# Tuning a nanobody against a PRC-barrel protein

The surface this nanobody covers centres on an exposed β-strand edge, flanked by short helices and loops that offer mostly hydrophobic side chains, with a few charged ones to one side. It belongs to a PRC-barrel domain-containing protein from the DPANN group of archaea. All structures and binding effects here are model predictions, so experiments might show something different.

Target sequence: MLKIKKISEMIGMKVFTDSGEFFGEIEEANLLDNKIESWRMRVARESNVSSFLGGARGIIVPHQFVKSVGDVVIISKAAIPSASSEESDEII

Starting nanobody: QLQLVESGGGLVQAGGSLRLSCTASGSAYGMGWFRQGPGKEREFVAYINVGSGSTYYADSVKGRFTISRDNAKNTLYLQMNSLKSEDTAVYYCAALIKGDYLSYVWGKGTRVTVSS

Modelled complex:
């Protein structure tokens, strides 16, 4: 069932990867023309990505990597290649 | 404004090889390849951190694709071996630009078609 979500309600929502890993939280939506283009996400200190960021506060994730929006936001692990590479090397 | 120009796409038979190139007009924190197949969402393929040289691959391409970079030419490469029909897609070069937040810049894409 499709439901309308307000962007203001998404601010502060927790973000997880599609493998269930905690990533961080939504800070801002970016529009290009009449469409959402990307999301500014602050990365949590406990996430695997934090060491990848080299001091950056987070990452601006293109909207196409947002898989679902419910009580939390789910993003594709592909949006965060460095975090998955360490675990992927062990799996592969 | 960072610009990315891809080349090397084309038509290839299954089992064949192609090498994609991407020339960047400036420096980036990391560079990578994404692809979008027919009726699919854009997905990660491979990534290289410019500073450390660390490489990362999607499970679907690991062992078949190799990402590399020529620092002197500021050019990113993707060597694609053992190509499958599932690899048919538009391949996009991407650069991750460091600031207060990391952000993506995208190329126009180059089409790869793998015939069975």
């Amino acid at each position: 069932m499709l439901k309308i979500k307000k962007i203001s309600e998404m601010i502060g929502m927790k973000v997880f990867t599609d493998s269930g890993e905690f990533f961080g939280e939504i800070e801002e939506a970016n529009l290009l023309d009449n469409k959402i283009e990307s999301w500014r996400m602050r990365v949590a200190r406990e996430s695997n990505v934090s060491s990848f960021l080299g001091g950056a506060r987070g990452i601006i994730v293109p909207h196409q990597f947002v898989k679902s929006v419910g009580d939390v936001v789910i993003i594709s692990k592909a949006a965060i290649p460095s975090a998955s590479s360490e675990e992927s090397d062990e799996i592969i | 404004q960072l610009q990315l120009v891809e080349s090397g796409g084309g038509l290839v038979q299954a089992g064949g090889s192609l090498r994609l190139s991407c020339t960047a007009s400036g420096s980036a924190y990391g560079m990578g390849w994404f692809r979008q197949g027919p009726g699919k969402e854009r997905e990660f393929v491979a990534y290289i951190n410019v500073g450390s040289g660390s490489t990362y691959y999607a499970d679907s391409v690991k062992g078949r694709f190799t990402i590399s970079r020529d620092n002197a030419k500021n050019t990113l490469y993707l060597q694609m071996n053992s190509l499958k029909s599932e690899d048919t897609a538009v391949y996009y070069c991407a650069a991750l630009i460091k600031g207060d937040y990391l952000s993506y810049v995208w190329g126009k894409g180059t089409r790869v078609t793998v015939s069975s």

Numbering is sequential along each chain and follows no antibody scheme. In the starting model, binder residues D100 and L102 in CDR3 pair their backbones with target R57, G58 and I60, while binder Y29 and Y47 lie against target F52. Each step is made on the template, meaning the best design so far, and is compared with it.

## Step 1: G51R

G51R, in the binder's CDR2, is predicted to be harmless but brings no gain. Neither glycine nor arginine keeps a lasting contact with the target, although the pose shifts. The starting design remains the template.

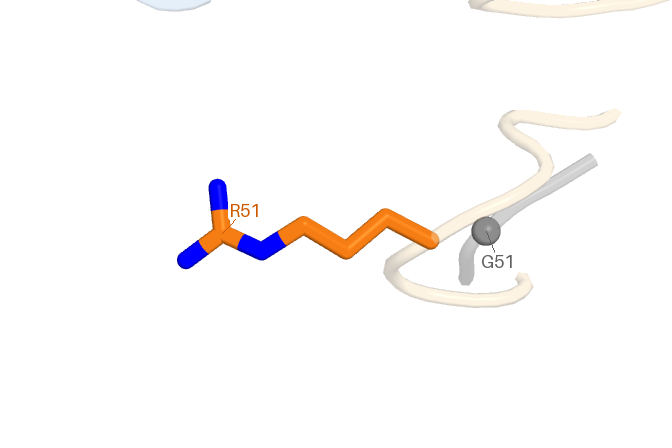
G51R has no target residue near enough to draw; in these close-ups the old side chain is gray, the new one orange and target residues blue. Only one of the repeated predictions is pictured each time, with dashes for its possible hydrogen bonds; the description keeps to bonds found in a majority of the models.

## Step 2: D100W

With D100W in CDR3, the design ranks about the same, and the replacement is not kept. Both residues hydrogen-bond to target R57 backbone to backbone. That bond needs no particular side chain, which probably explains why such a large change passes quietly.

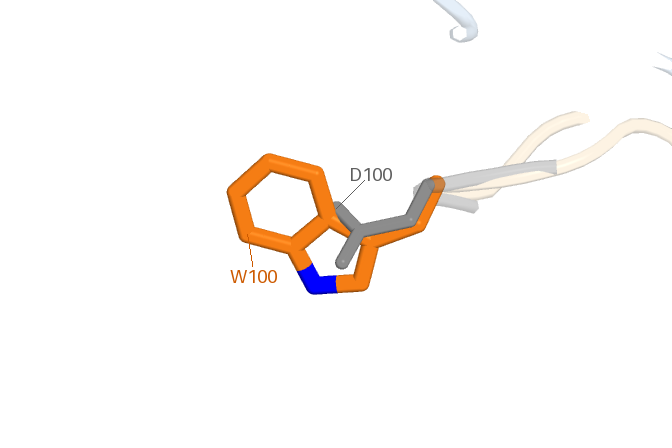
D100W, with no target residue close enough to show.

## Step 3: Y47D

Y47D, at the start of CDR2, gives a predicted gain and becomes the template. The tyrosine rests against target F52 and P81, whereas aspartate only grazes P81 and S82. Meanwhile, binder Y29 settles onto target L53 and G54 and hydrogen-bonds to the G54 backbone. Since position 47 itself loses contact, the benefit may be indirect, with the smaller residue letting CDR1 sit differently in this pose.

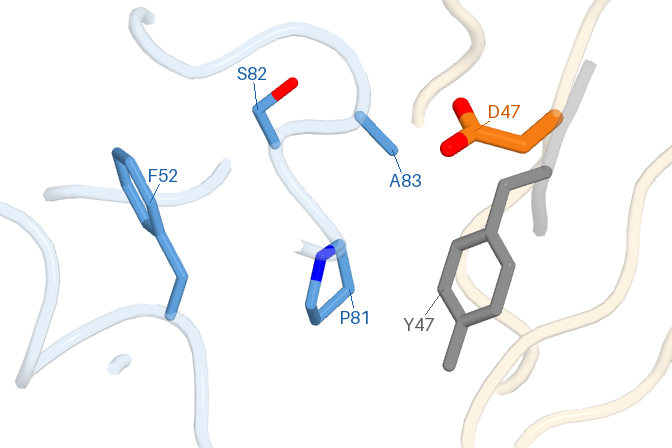
Y47D beside target F52, P81, S82 and A83.

## Step 4: Y101D

Y101D in CDR3 is predicted to be highly damaging and is discarded. The tyrosine lies across target R40 and the stretch from R57 to I60, and hydrogen-bonds to E27. The variant cannot be placed reliably on the target. Aspartate offers little packing surface and would bring negative charge toward E27, and either could contribute.

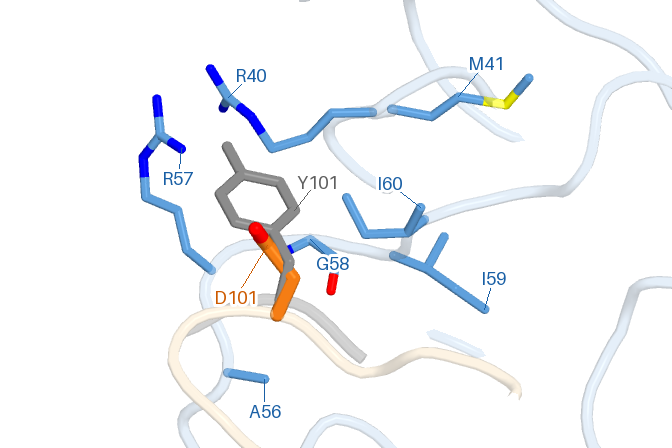
Y101D with target R40, M41 and A56 through I60.

## Step 5: Y101T

Y101T also ranks far worse, so Y101 stays. Again, no dependable binding pose emerges. Because threonine is neutral, charge repulsion cannot account for both results. More likely, the site needs a ring to cover the target strand and enough length to reach target E27.

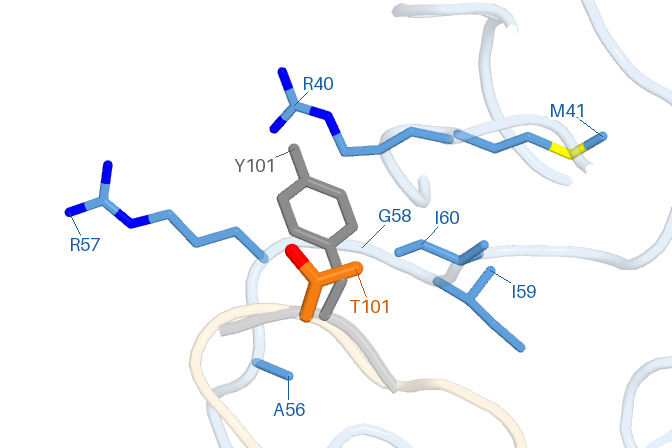
Y101T with target R40, M41 and A56 through I60.

## Step 6: S54K

S54K in CDR2 is predicted to be tolerated, with no advantage. Serine sits against target S84, while lysine only brushes A83. Giving up this small contact near the target's C-terminal tail seems to cost little, and the template keeps S54.

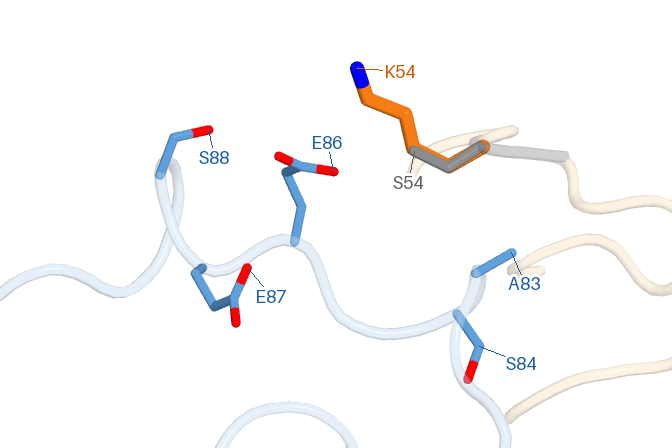
S54K near target A83, S84, E86, E87 and S88.

## Step 7: Y29K

The CDR1 replacement Y29K leaves the ranking essentially unchanged and is not adopted. Lysine keeps the hydrogen bond to the target F52 backbone and leans on that residue, but gives up tyrosine's contacts with L53 and G54.

Elsewhere, binder D47, L96 and Y101 gain packing against target P81, F52 and E27, respectively. Binder K98 loses its bond to target G54, and binder L102 loses touch with P81. These gains and losses appear to cancel.

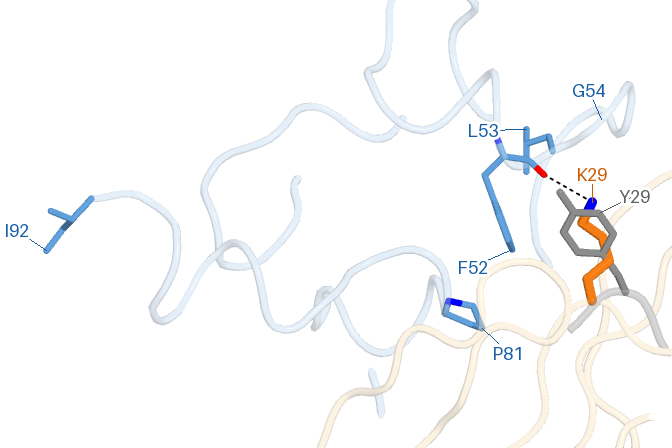
Y29K among target F52, L53, G54, P81 and I92.

## Step 8: L102K

A large predicted loss follows L102K in CDR3, and the template is unchanged. Leucine fits among target L53, A56, I59 and P81 while its backbone pairs with G58 and I60. With lysine, the model finds no trustworthy arrangement of the complex. The likely cause is the cost of burying a charge in a nonpolar pocket.

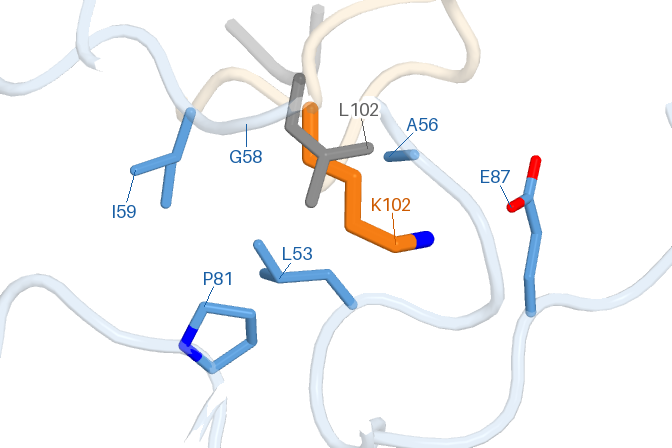
L102K with target L53, A56, G58, I59, P81 and E87.

## Step 9: S54P

S54P is computed to be neutral and is not carried forward. Proline touches target S84 just as serine does. With both a flexible lysine and a rigid proline accepted, this CDR2 position seems to ask little of its side chain.

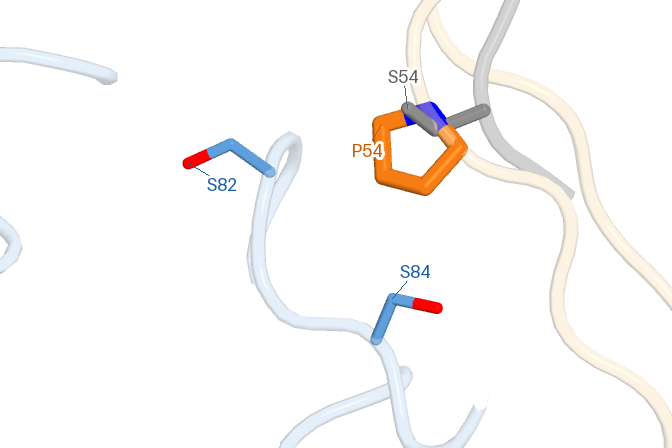
S54P near target S82 and S84, with the old binder laid onto the new pose.

## Step 10: S52I

S52I, also in CDR2, ranks level with the template, which stays as it is. Serine has no persistent target contact, and isoleucine only skims target S84. Added hydrophobic surface generally helps when it can be buried, and little seems to be buried here.

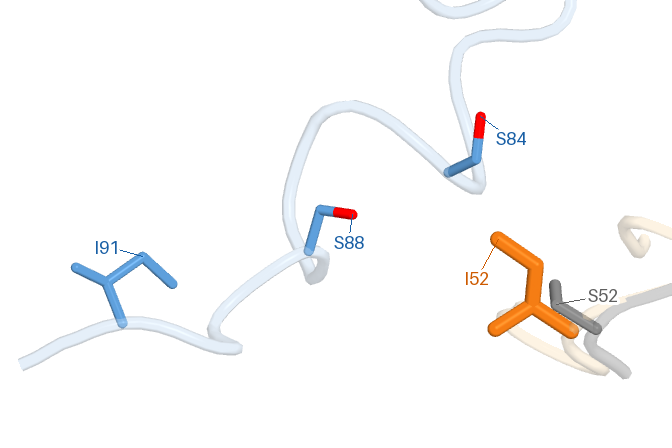
S52I near target S84, S88 and I91.

## Step 11: D100V

D100V is predicted to be harmless, though not helpful, so D100 stays. In the current template, the aspartate packs against target R57 and forms a salt bridge with it, in addition to the backbone hydrogen bond. Valine retains everything except the salt bridge. That charge pair therefore seems to add little, as is common for salt bridges exposed to water.

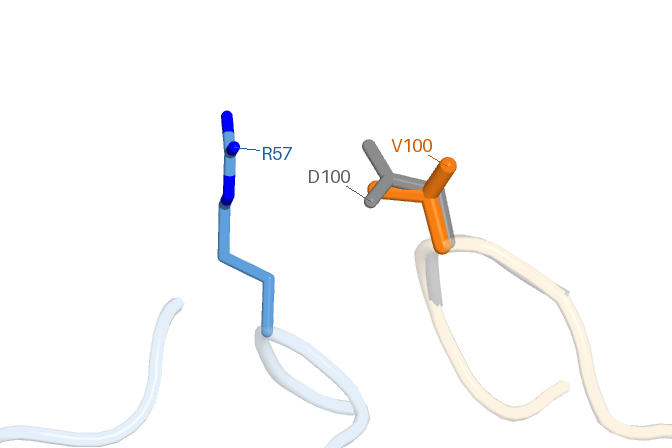
D100V beside target R57.

## Step 12: L102T

L102T is computed to be unfavorable and is dropped. Threonine preserves the backbone pairing with target G58 and I60 and still touches I59, but no longer reaches L53, A56 or P81. Binder Y29 also loses its hold on target G54. Since the pairing survives, the loss probably comes from leaving the pocket underfilled by a shorter, more polar side chain.

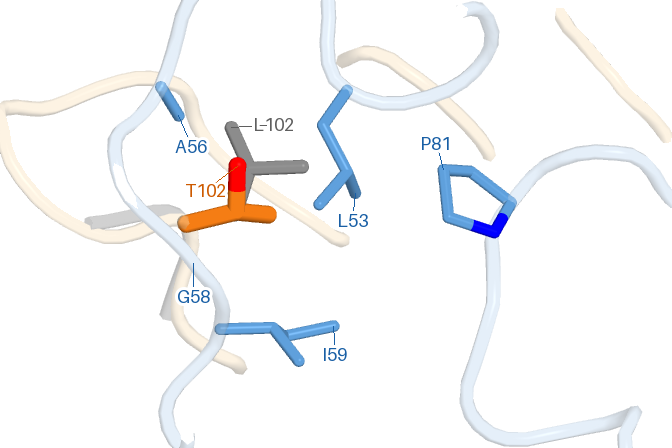
L102T with target L53, A56, G58, I59 and P81.

## Step 13: Y101H

Y101H ranks worse, and the template keeps its tyrosine. Histidine maintains the hydrogen bond to target E27 and most of the packing, but loses contact with R57. It adds a hydrogen bond to target R40, and binder D100 gains a salt bridge to the same arginine.

The decline is milder than with aspartate or threonine, which fits a need for a ring here. The new polar contacts apparently do not make up for tyrosine's broader surface.

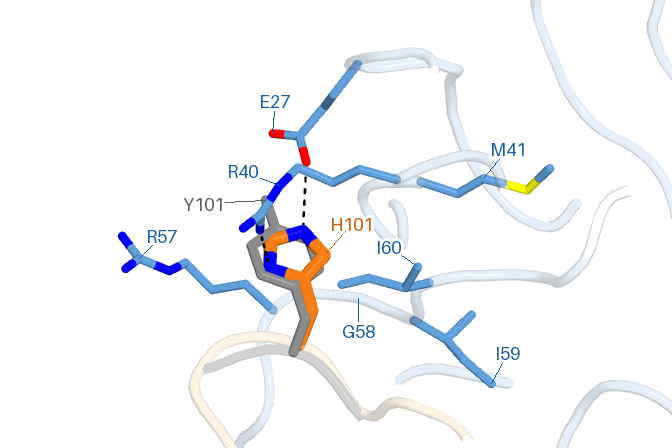
Y101H with target E27, R40, M41 and R57 through I60.

## Step 14: T55S and Y101D

Together, T55S and Y101D are predicted to be very harmful, and neither is kept. Binder T55, in CDR2, has no stable target contact in the template, and the variant has no reliable pose to inspect. Y101D alone causes a similar collapse in step 4, so removing the ring from target R40 and the strand is enough to explain this one. T55S shows no sign of compensating.

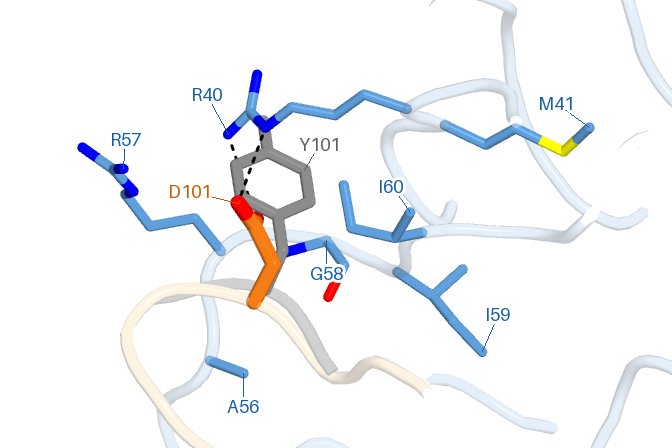
Y101D from this pair, with target R40, M41 and A56 through I60.

## Step 15: K98E and S103E

Combining K98E and S103E in CDR3 produces a predicted loss, leaving the template unchanged. Binder K98 hydrogen-bonds to the target G54 backbone, whereas E98 holds no contact. At binder position 103, serine and glutamate both lie against target I60.

Nearby, binder Y29 stops packing against target G54, binder L102 trades target P81 for F52, and binder Y101 gains packing with E27. Losing the lysine's hydrogen bond could matter, but it also disappears in step 7 without a net penalty. The added negative charge is another possibility, and neither replacement can be blamed alone.

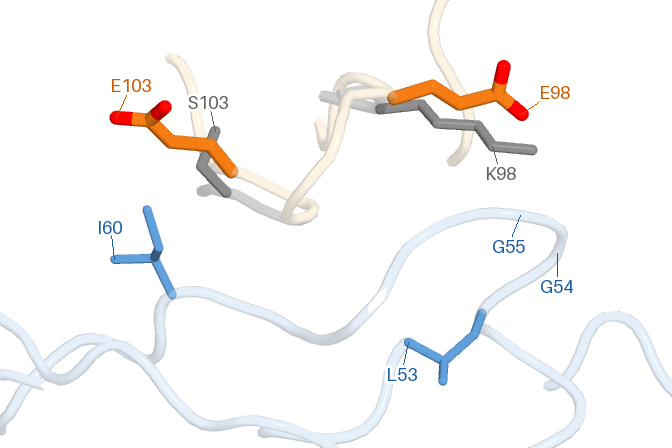
K98E and S103E with target L53, G54, G55 and I60.

## Step 16: N49D and L102Y

Combining N49D and L102Y is predicted to be advantageous, and both enter the template. In CDR2, N49 has no regular partner, while D49 rests on target S82 and hydrogen-bonds to its backbone and side chain. In CDR3, Y102 keeps leucine's pocket contacts and backbone pairing, then reaches further to pack against target F52 and bond to its backbone.

The pose shifts as well. Binder E41 meets target K35, binder D47 meets A78, and binder S52 hydrogen-bonds to S82, while binder Y29 lets go of L53 and G54. A fuller pocket and a new polar anchor are both plausible contributors, but this step cannot separate them.

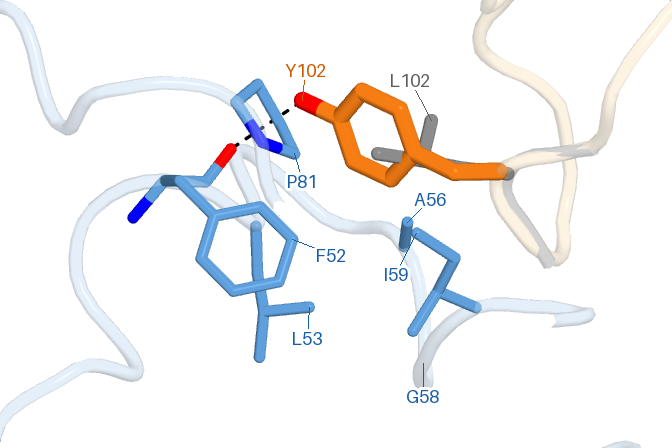
L102Y with target F52, L53, A56, G58, I59 and P81.

## Step 17: Y101H and Y102N

The pair Y101H and Y102N ranks far worse and is rejected. The template's neighbouring tyrosines cover the target strand and fill the pocket beside it, and without them no convincing pose is found. Y101H is already unfavorable alone in step 13. A small, polar asparagine probably adds to the damage by underfilling the pocket, though its share is not isolated.

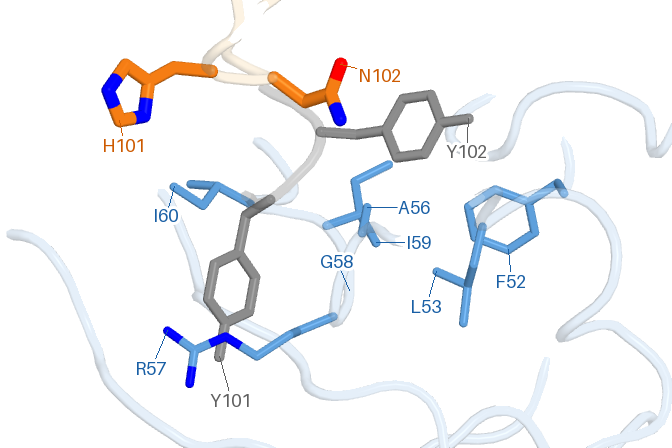
Y101H and Y102N laid onto the earlier design's pose, with target F52, L53 and A56 through I60.

## Step 18: G99A

G99A in CDR3 is predicted to be harmful, so glycine stays. Either residue makes only glancing contact with target A56, which does not explain the result. Elsewhere, binder D47 loses target A78, and binder Y102 loses its packing and hydrogen bond with F52. Glycine may permit a loop shape that alanine strains.

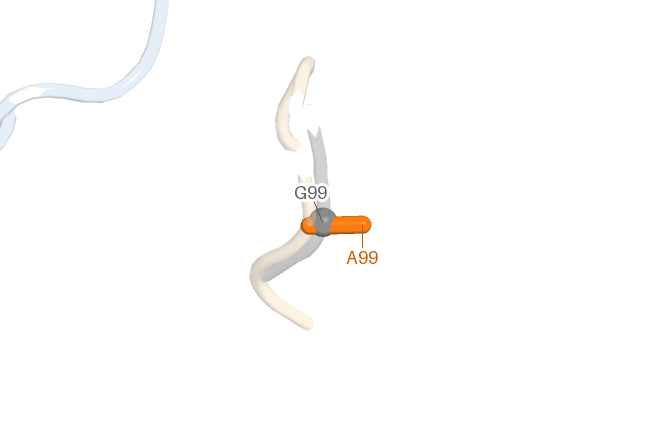
G99A, with no target residue within drawing range.

## Step 19: D47Y

D47Y, which restores the starting residue, is computed to be favorable and becomes the template. Aspartate contacts only target A78, while tyrosine lies against both A78 and F65. Binder Y102 gives up its contacts with target F52, so those appear dispensable.

This reverses step 3, but the surroundings have changed. The starting Y47 faces target F52 and P81, whereas after the pose shift of step 16 it finds an aromatic partner in F65. The preferred residue here seems to depend on how the nanobody sits.

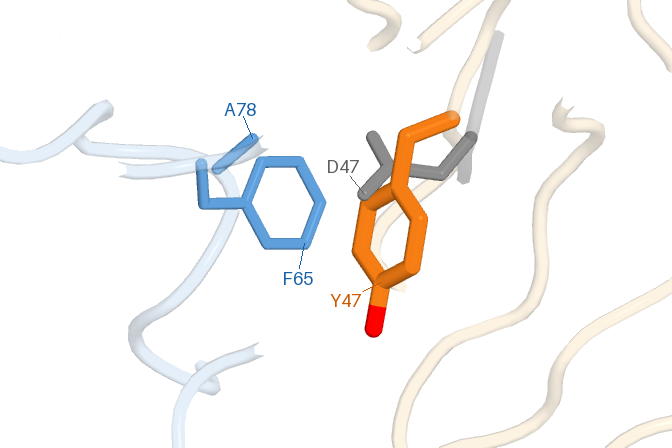
D47Y beside target F65 and A78.

## The resulting design

The design from step 19 is the best overall and ranks far better than the start, with a confidently predicted interface. Because position 47 returns to tyrosine, it differs from the starting nanobody only by N49D and L102Y.

Final sequence: QLQLVESGGGLVQAGGSLRLSCTASGSAYGMGWFRQGPGKEREFVAYIDVGSGSTYYADSVKGRFTISRDNAKNTLYLQMNSLKSEDTAVYYCAALIKGDYYSYVWGKGTRVTVSS

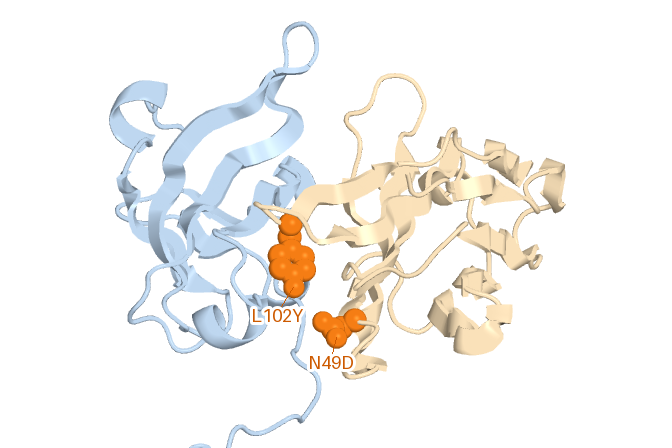
The whole final complex, with the target pale blue, the binder pale orange and side chains that differ from the start as orange spheres.

## What this target wants from a binder

The predictions favor a CDR3 that pairs its backbone with target R57, G58 and I60 and covers that edge with large side chains. Binder position 101 does best as tyrosine, spanning target R40 and the strand while bonding to E27. Position 102 needs a bulky, largely nonpolar residue for the pocket of target L53, A56, I59 and P81. Leucine serves, and tyrosine ranks better when introduced together with D49, which bonds to target S82.

Around this core, binder F34, F44, Y47 and Y104 gather on target F65 in the final model. Tyrosine at 47 is favored in that pose but not in the starting one, so earlier replacements deserve another look after a pose shift.

The predictions argue against small or charged residues at binder positions 101 and 102, alanine in place of G99, and glutamates at 98 and 103 together. Binder positions 29, 51, 52, 54 and 100 accept the replacements tried, with no predicted gain from any of them.